Designing a minibinder against a Corynebacterium barstar domain

The target is a barstar (barnase inhibitor) domain-containing protein from Corynebacterium, possibly one domain of a longer chain.

Target sequence: MIITTPVREPRDLYDALARATYRAGRPAPRNLDGMADLIKEFGVSRVLCAHWRLPDSDDARVRAVLADLGVELQL

Starting binder, a 73-residue miniprotein: SNEAKLEEYKDMYDGALDQIMLIMEMKRMLEEEGEEESEGGRKFMKGLMEEYEKNLERMERLRRKMEEVAAAL

Predicted complex (target, then binder):
């Protein structure tokens, strides 16, 4: 999964993942649980992000969820 | 309904196609900058090509699903 738009808060990540998968057919995820559901449904195994700019606390929480799901984050 | 399923599959197909277009653009930028010659750039390029193949496979599966739904109408 490729993300070229800046990720400054978790919502930016959720919107980008929705845009890359089901697009306008459903609302984007609103929390980490919704993100996890999207990842499982679409078999996301890798996220490549050009501009990863999360604050440290958000970064830690997001990375923990990605790691738990076996998703590789490449910056 | 079958019409709703078809629209959902079309949206998913467009998402995968957009991913391929982004991958190809990113690949071009890396090649123009010469980044593919470094170890980090080669690893990143490998990741891009793996995502490219995954999106092609998704598009093919979605095409087959759309054909099945269309045939059921």
């Amino acid at each position: 999964m490729i993300i070229t738009t800046p990720v400054r808060e978790p919502r930016d990540l959720y919107d980008a993942l929705a845009r890359a998968t089901y697009r306008a057919g459903r609302p984007a995820p609103r929390n980490l649980d919704g993100m996890a559901d999207l990842i499982k449904e679409f078999g996301v195994s890798r996220v490549l992000c050009a501009h990863w700019r999360l604050p440290d606390s958000d970064d830690a929480r997001v990375r923990a969820v990605l790691a738990d799901l076996g998703v590789e984050l490449q910056l | 309904s079958n019409e709703a399923k078809l629209e959902e599959y079309k949206d998913m197909y467009d998402g995968a196609l957009d991913q391929i277009m982004l991958i190809m653009e990113m690949k071009r930028m890396l090649e123009e900058e010469g980044e593919e010659e470094s170890e980090g750039g080669r690893k990143f390029m490998k990741g891009l090509m793996e995502e490219y193949e995954k999106n092609l496979e998704r598009m093919e599966r979605l095409r087959r699903k759309m054909e099945e739904v269309a045939a059921a109408l």

The target's site combines strand residues (Met1, Ile2, Arg46, Leu48, Cys49, Gln74), helical residues (Arg19 to Tyr22, Phe42) and loop residues (Thr4, Arg23, Arg26, Ser45, Ala50, Leu75). The binder meets it with two helices. All structures and changes in binding here come from computation, not measurement. Each mutant is built on and compared with the baseline, the best design so far.

With D11S+K43N+E51Q+K54E, the binder is predicted to underperform the baseline. Originally, on its second helix, Glu51 hydrogen-bonds to the target's Met1 backbone and lies against Ile2, Arg46 and Leu48, while Lys54 hydrogen-bonds to the target's Ser45. The other two positions only graze the target. The mutant cannot be placed reliably, so disruption around 51 and 54 is only a plausible explanation.

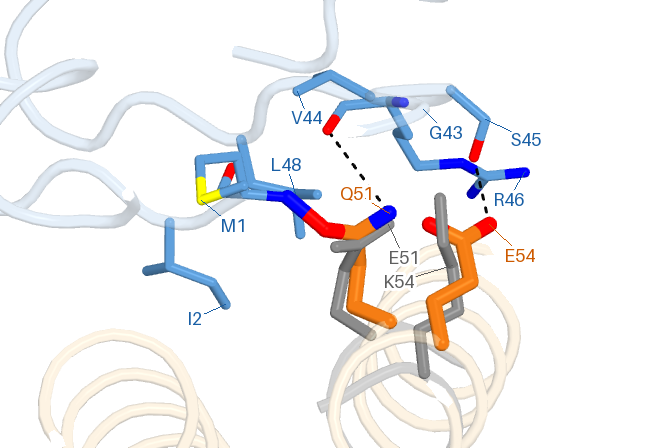
E51Q and K54E near the target's Met1, Ser45 and Arg46, with old side chains gray, new ones orange and target residues blue. Dashes in these pictures mark polar contacts in a single prediction; some don't hold up in repeat predictions, and the text doesn't count them.

The predicted affinity conferred by Q19M trails the baseline's by a wide margin. Gln19, on the binder's first helix, nestles against the target's Met1, Ile2 and Ala20 and hydrogen-bonds to the Ile2 backbone. Methionine is similar in size but lacks the amide, and the mutant has no dependable pose. That hydrogen bond probably helps anchor the helix.

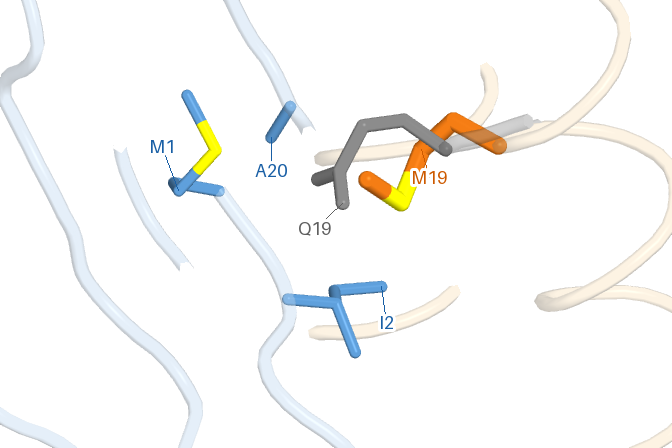
Q19M beside the target's Met1, Ile2 and Ala20.

If E8Q+E51K+K54M+R58Q is applied, binding is expected to fall sharply. Binder Glu8 gives up the charge it pairs with the target's Arg26, position 54 loses its hydrogen-bonding group, and position 51 turns positive beside the target's Arg46. Binder Arg58 had only marginal contact. Repulsion is a reasonable suspect, but no trustworthy pose emerges.

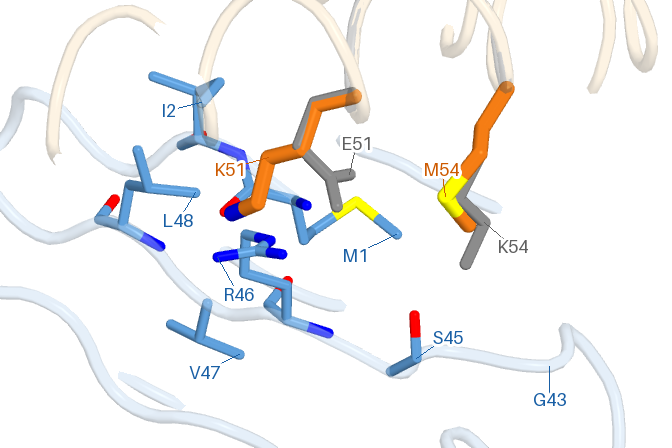
E51K and K54M, laid onto the earlier design's pose, near the target's Met1, Ser45 and Arg46.

The D18L+L22Y+E50D+E51R mutant is dropped, with far weaker predicted binding. Binder positions 18 and 22 were peripheral, but Glu50 formed a salt bridge with the target's Arg46. Shortening that acid and placing an arginine next door could both spoil the pairing, although the complex is too uncertain to tell.

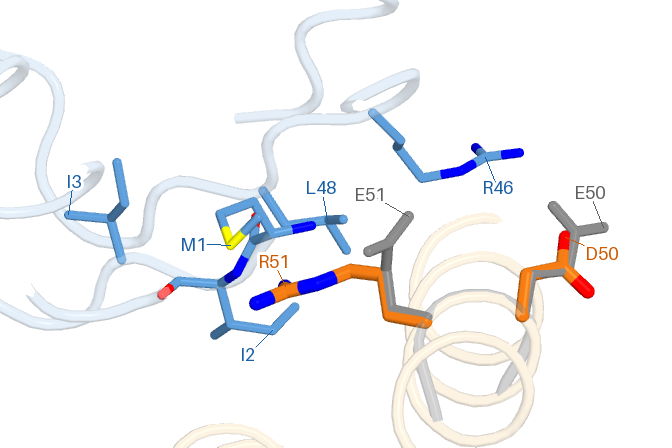
E51R and E50D, laid onto the earlier design's pose, near the target's Met1, Ile2 and Arg46.

The predicted effect of D14E on binding is neutral. Either acid on the binder's first helix only brushes the target's Arg23, so the extra length buys nothing. Binder Met26 loses its contact with the target's Ile2 at no evident cost, and the baseline stands.

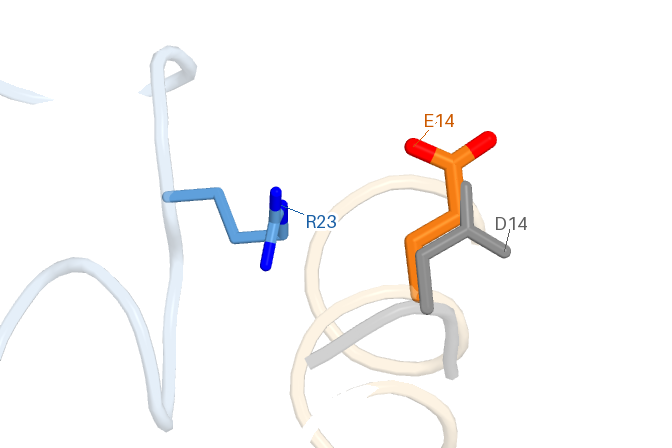
D14E beside the target's Arg23.

With F44W, the binder is predicted to outperform the baseline by a large margin. Phe44, on the second helix, rested on the target's Leu48. Tryptophan keeps that contact, extends to Cys49, Ala50 and Leu75, and hydrogen-bonds to the Leu75 backbone. Its larger ring and NH donor appear to suit a greasy patch edged by exposed backbone. Binder Lys43 also gains a backbone hydrogen bond to the target's Gln74, and binder Leu48 reaches the target's Ile2. This becomes the baseline.

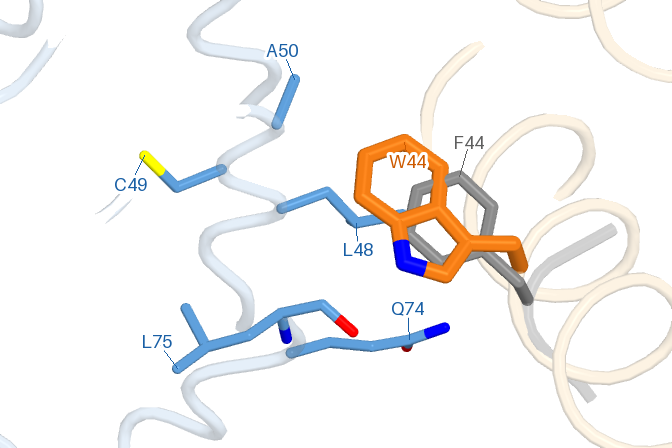
F44W among the target's Leu48, Cys49, Ala50 and Leu75.

The predicted affinity conferred by A16G+L22K+G47R+K54S falls below the baseline's. Binder Arg47 adds contacts with the target's Leu48 and Gln74, but Lys22 brings positive charge near the target's Arg19, Ser54 no longer reaches Ser45, and Gly16 may loosen the first helix. The hydrogen bonds just gained by binder Lys43 and Trp44 also vanish. The losses seem to outweigh the additions.

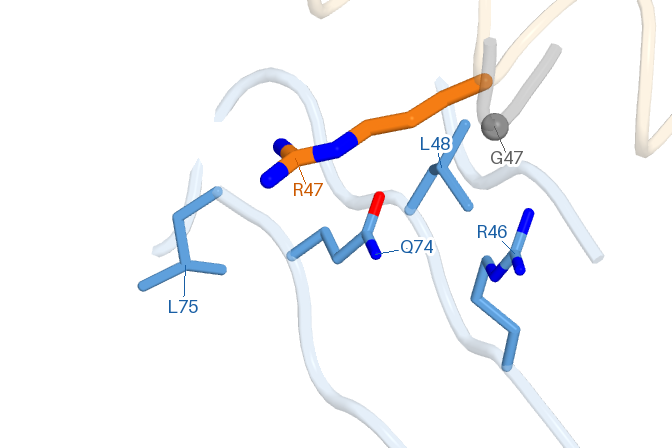
G47R near the target's Arg46, Leu48 and Gln74.

If D14L+L48Y is applied, binding is expected to go down. Binder position 14 still only skims the target's Arg23, and Tyr48 touches the target's Ile2 and Leu48 as leucine did. However, binder Trp44 loses the target's Cys49, Ala50 and the Leu75 hydrogen bond. The bulkier ring, one helical turn away, may displace the tryptophan.

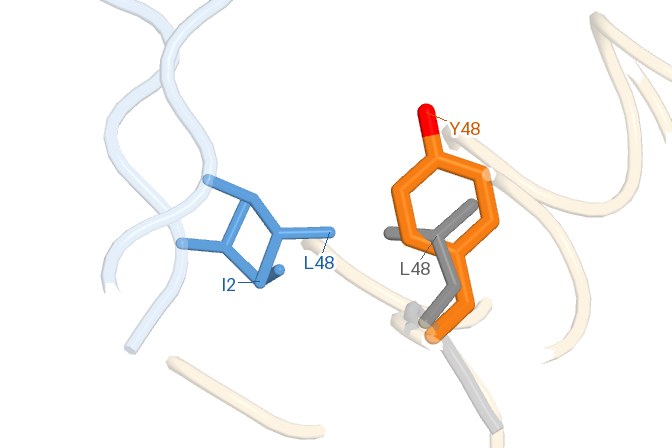
L48Y against the target's Ile2 and Leu48.

The M26Y+G47A mutant is a keeper, with better predicted binding, and becomes the baseline. Both binder positions had only glancing contact. Now Tyr26 lies against the target's Ile2 and Ala50, and Ala47 against its Arg46 and Leu48. Binder Trp44 also reaches Ile2, and Glu51 forms a salt bridge with Arg46, though Lys54 sits near that same positive charge and Lys43 loses its hydrogen bond. Fuller coverage of the strands probably helps, but neither mutation can claim sole credit.

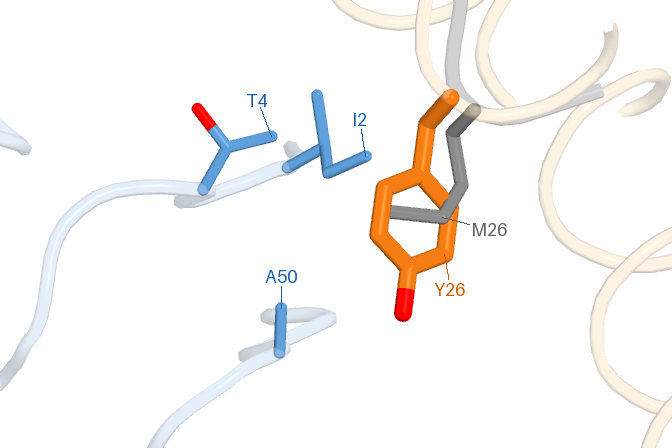
M26Y near the target's Ile2, Thr4 and Ala50.

The predicted effect of D11N+G15A+M24E+G40R is positive, and all four mutations carry forward. Binder Ala15 fits against the target's Ala20, Thr21 and Arg23, which glycine scarcely reached, and alanine generally steadies a helix. Binder Arg40 hydrogen-bonds to the target's Leu75 backbone, where glycine offered nothing. Asn11 stays peripheral and Glu24 makes no lasting contact, so positions 15 and 40 are the likelier contributors.

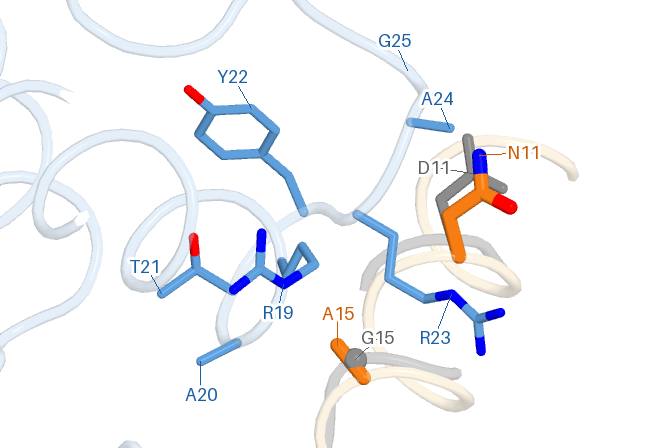
G15A and D11N along the target's Arg19 to Gly25.

With E67D, the binder is predicted to perform like the baseline. Neither acid, late in the binder's second helix, engages the target, and the mutation is not retained.

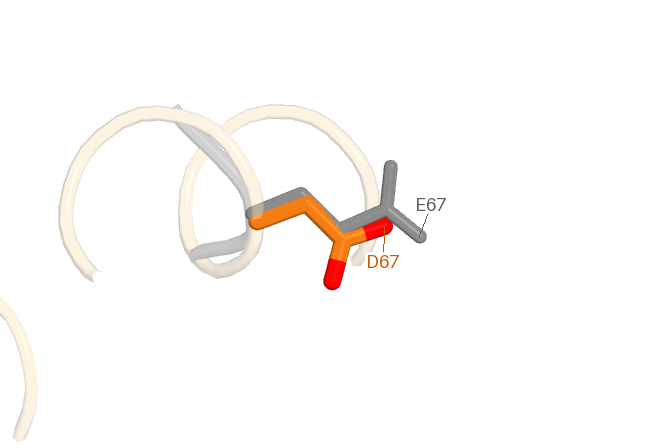
E67D, with no target residue close enough to draw.

The predicted affinity conferred by D18E+M29H roughly equals the baseline's. Binder Asp18 by now forms a salt bridge with the target's Arg23, and glutamate reaches Arg19 too, while position 29 stays off the interface. Exposed salt bridges often add little because water competes for the charges, which may apply here. The baseline stays.

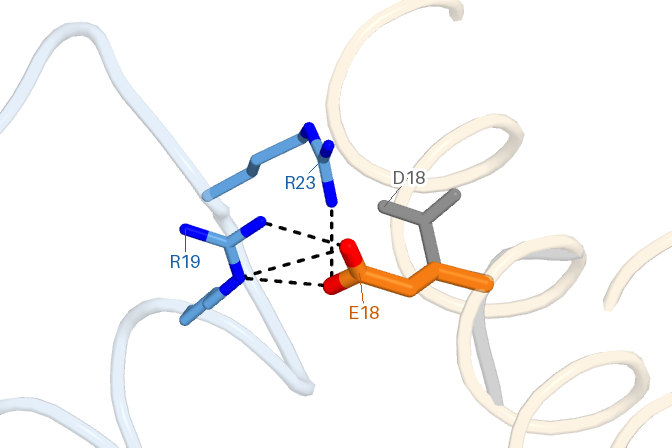
D18E near the target's Arg19 and Arg23.

If A15W+K54T is applied, binding is expected to drop steeply. Binder Trp15 keeps the target's Ala20 and Thr21 and adds Met1, Phe42 and Val44, but loses Arg23. Meanwhile binder Met12, Gln19 and Arg40 lose their respective contacts with the target's Tyr22, Ala20 and Leu75, and Thr54 cannot hold Ser45. The ring may be wedging the partners apart, although the threonine could share the blame.

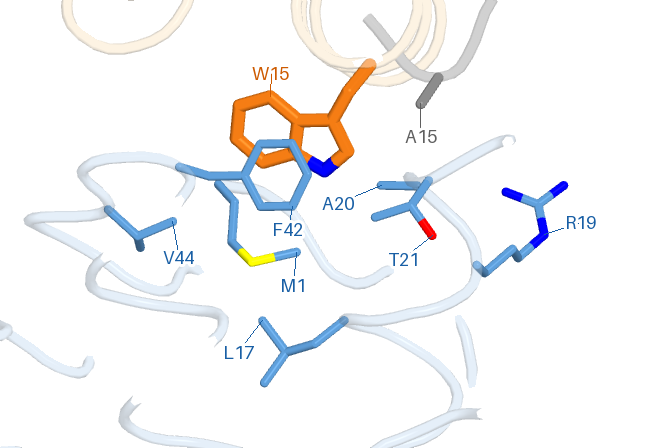
A15W among the target's Met1, Ala20, Thr21 and Phe42.

The A15L+E50Q+E51Q+R58K mutant is dropped, with much poorer predicted binding. Binder Leu15 adds the target's Tyr22, but neighboring Met12 loses both Tyr22 and Phe42, again suggesting crowding. The glutamines keep hydrogen bonds but cannot form salt bridges with the target's Arg46. Binder Lys58 also loses the hydrogen bonds arginine made to the target's Ala20 and Thr21 backbone.

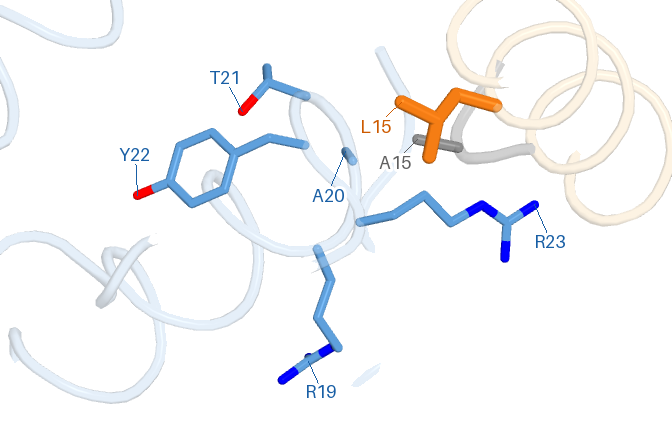
A15L beside the target's Ala20, Thr21, Tyr22 and Arg23.

The predicted effect of E8A+L22I+A47M+R58I is neutral, leaving the baseline in place. The binder surrenders Glu8's salt bridge with the target's Arg26 and Arg58's backbone hydrogen bonds. In exchange, its Ile22 meets the target's Ile2, and Met47 extends to Gln74. Either these changes cancel or the lost contacts matter little.

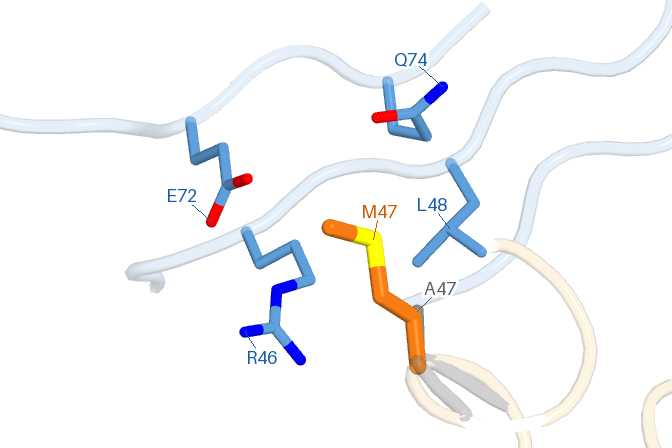
A47M near the target's Arg46, Leu48 and Gln74.

With N11F+E51W, the binder is predicted to underperform the baseline badly. Binder Phe11 picks up the target's Ala24 and Gly25. Trp51 still touches the target's Met1 but loses glutamate's hydrogen bond there and its salt bridge with Arg46. Binder Glu50 and Lys54 also lose their bonds to the target's Arg46 and Ser45, so disruption of this polar cluster is the likely cause.

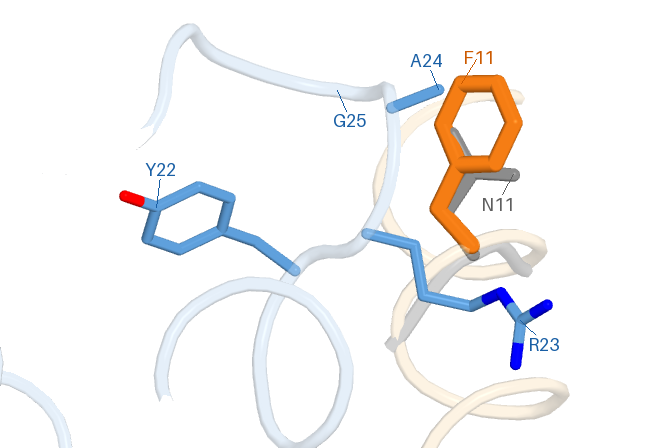
N11F near the target's Tyr22, Arg23, Ala24 and Gly25.

The best design overall carries D11N+G15A+M24E+M26Y+G40R+F44W+G47A. It is predicted to bind far better than the starting binder, with a confidently modelled interface.

Final sequence: SNEAKLEEYKNMYDAALDQIMLIEEYKRMLEEEGEEESERGRKWMKALMEEYEKNLERMERLRRKMEEVAAAL

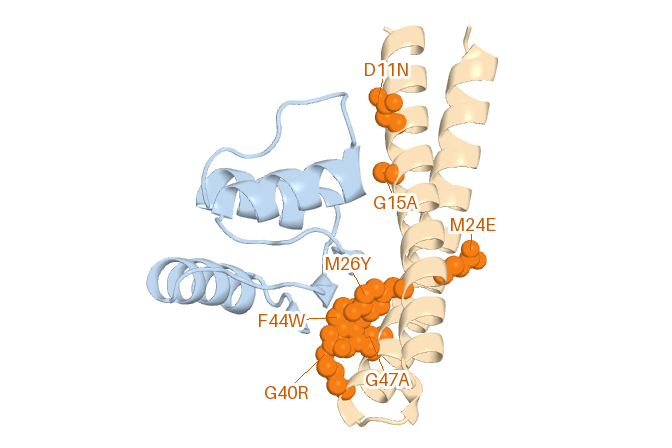
The final complex, with the target pale blue, the binder pale orange and side chains that differ from the start as orange spheres.

The predictions favor a binder that covers the target's hydrophobic patch at Ile2, Leu48 and Ala50 while hydrogen-bonding to nearby backbone. The clearest evidence, from single mutations, supports tryptophan at binder position 44 and glutamine at 19. Combined mutations support tyrosine at 26, leucine at 48, alanine at 47 (where methionine also seems tolerated) and arginine at 40. Position 15 appears to need a small side chain such as alanine against the target's helix.

Facing the target's Met1, Ser45 and Arg46, the predictions favor keeping binder Glu50, Glu51 and Lys54. Every mutant altering them fares worse, though none is changed alone. They argue against removing or reversing those acidic charges, replacing Gln19's amide with a nonpolar group, and adding bulk at 15 or 48. Extra contacts alone are a poor guide, since a larger side chain can gain its own while its neighbors lose theirs.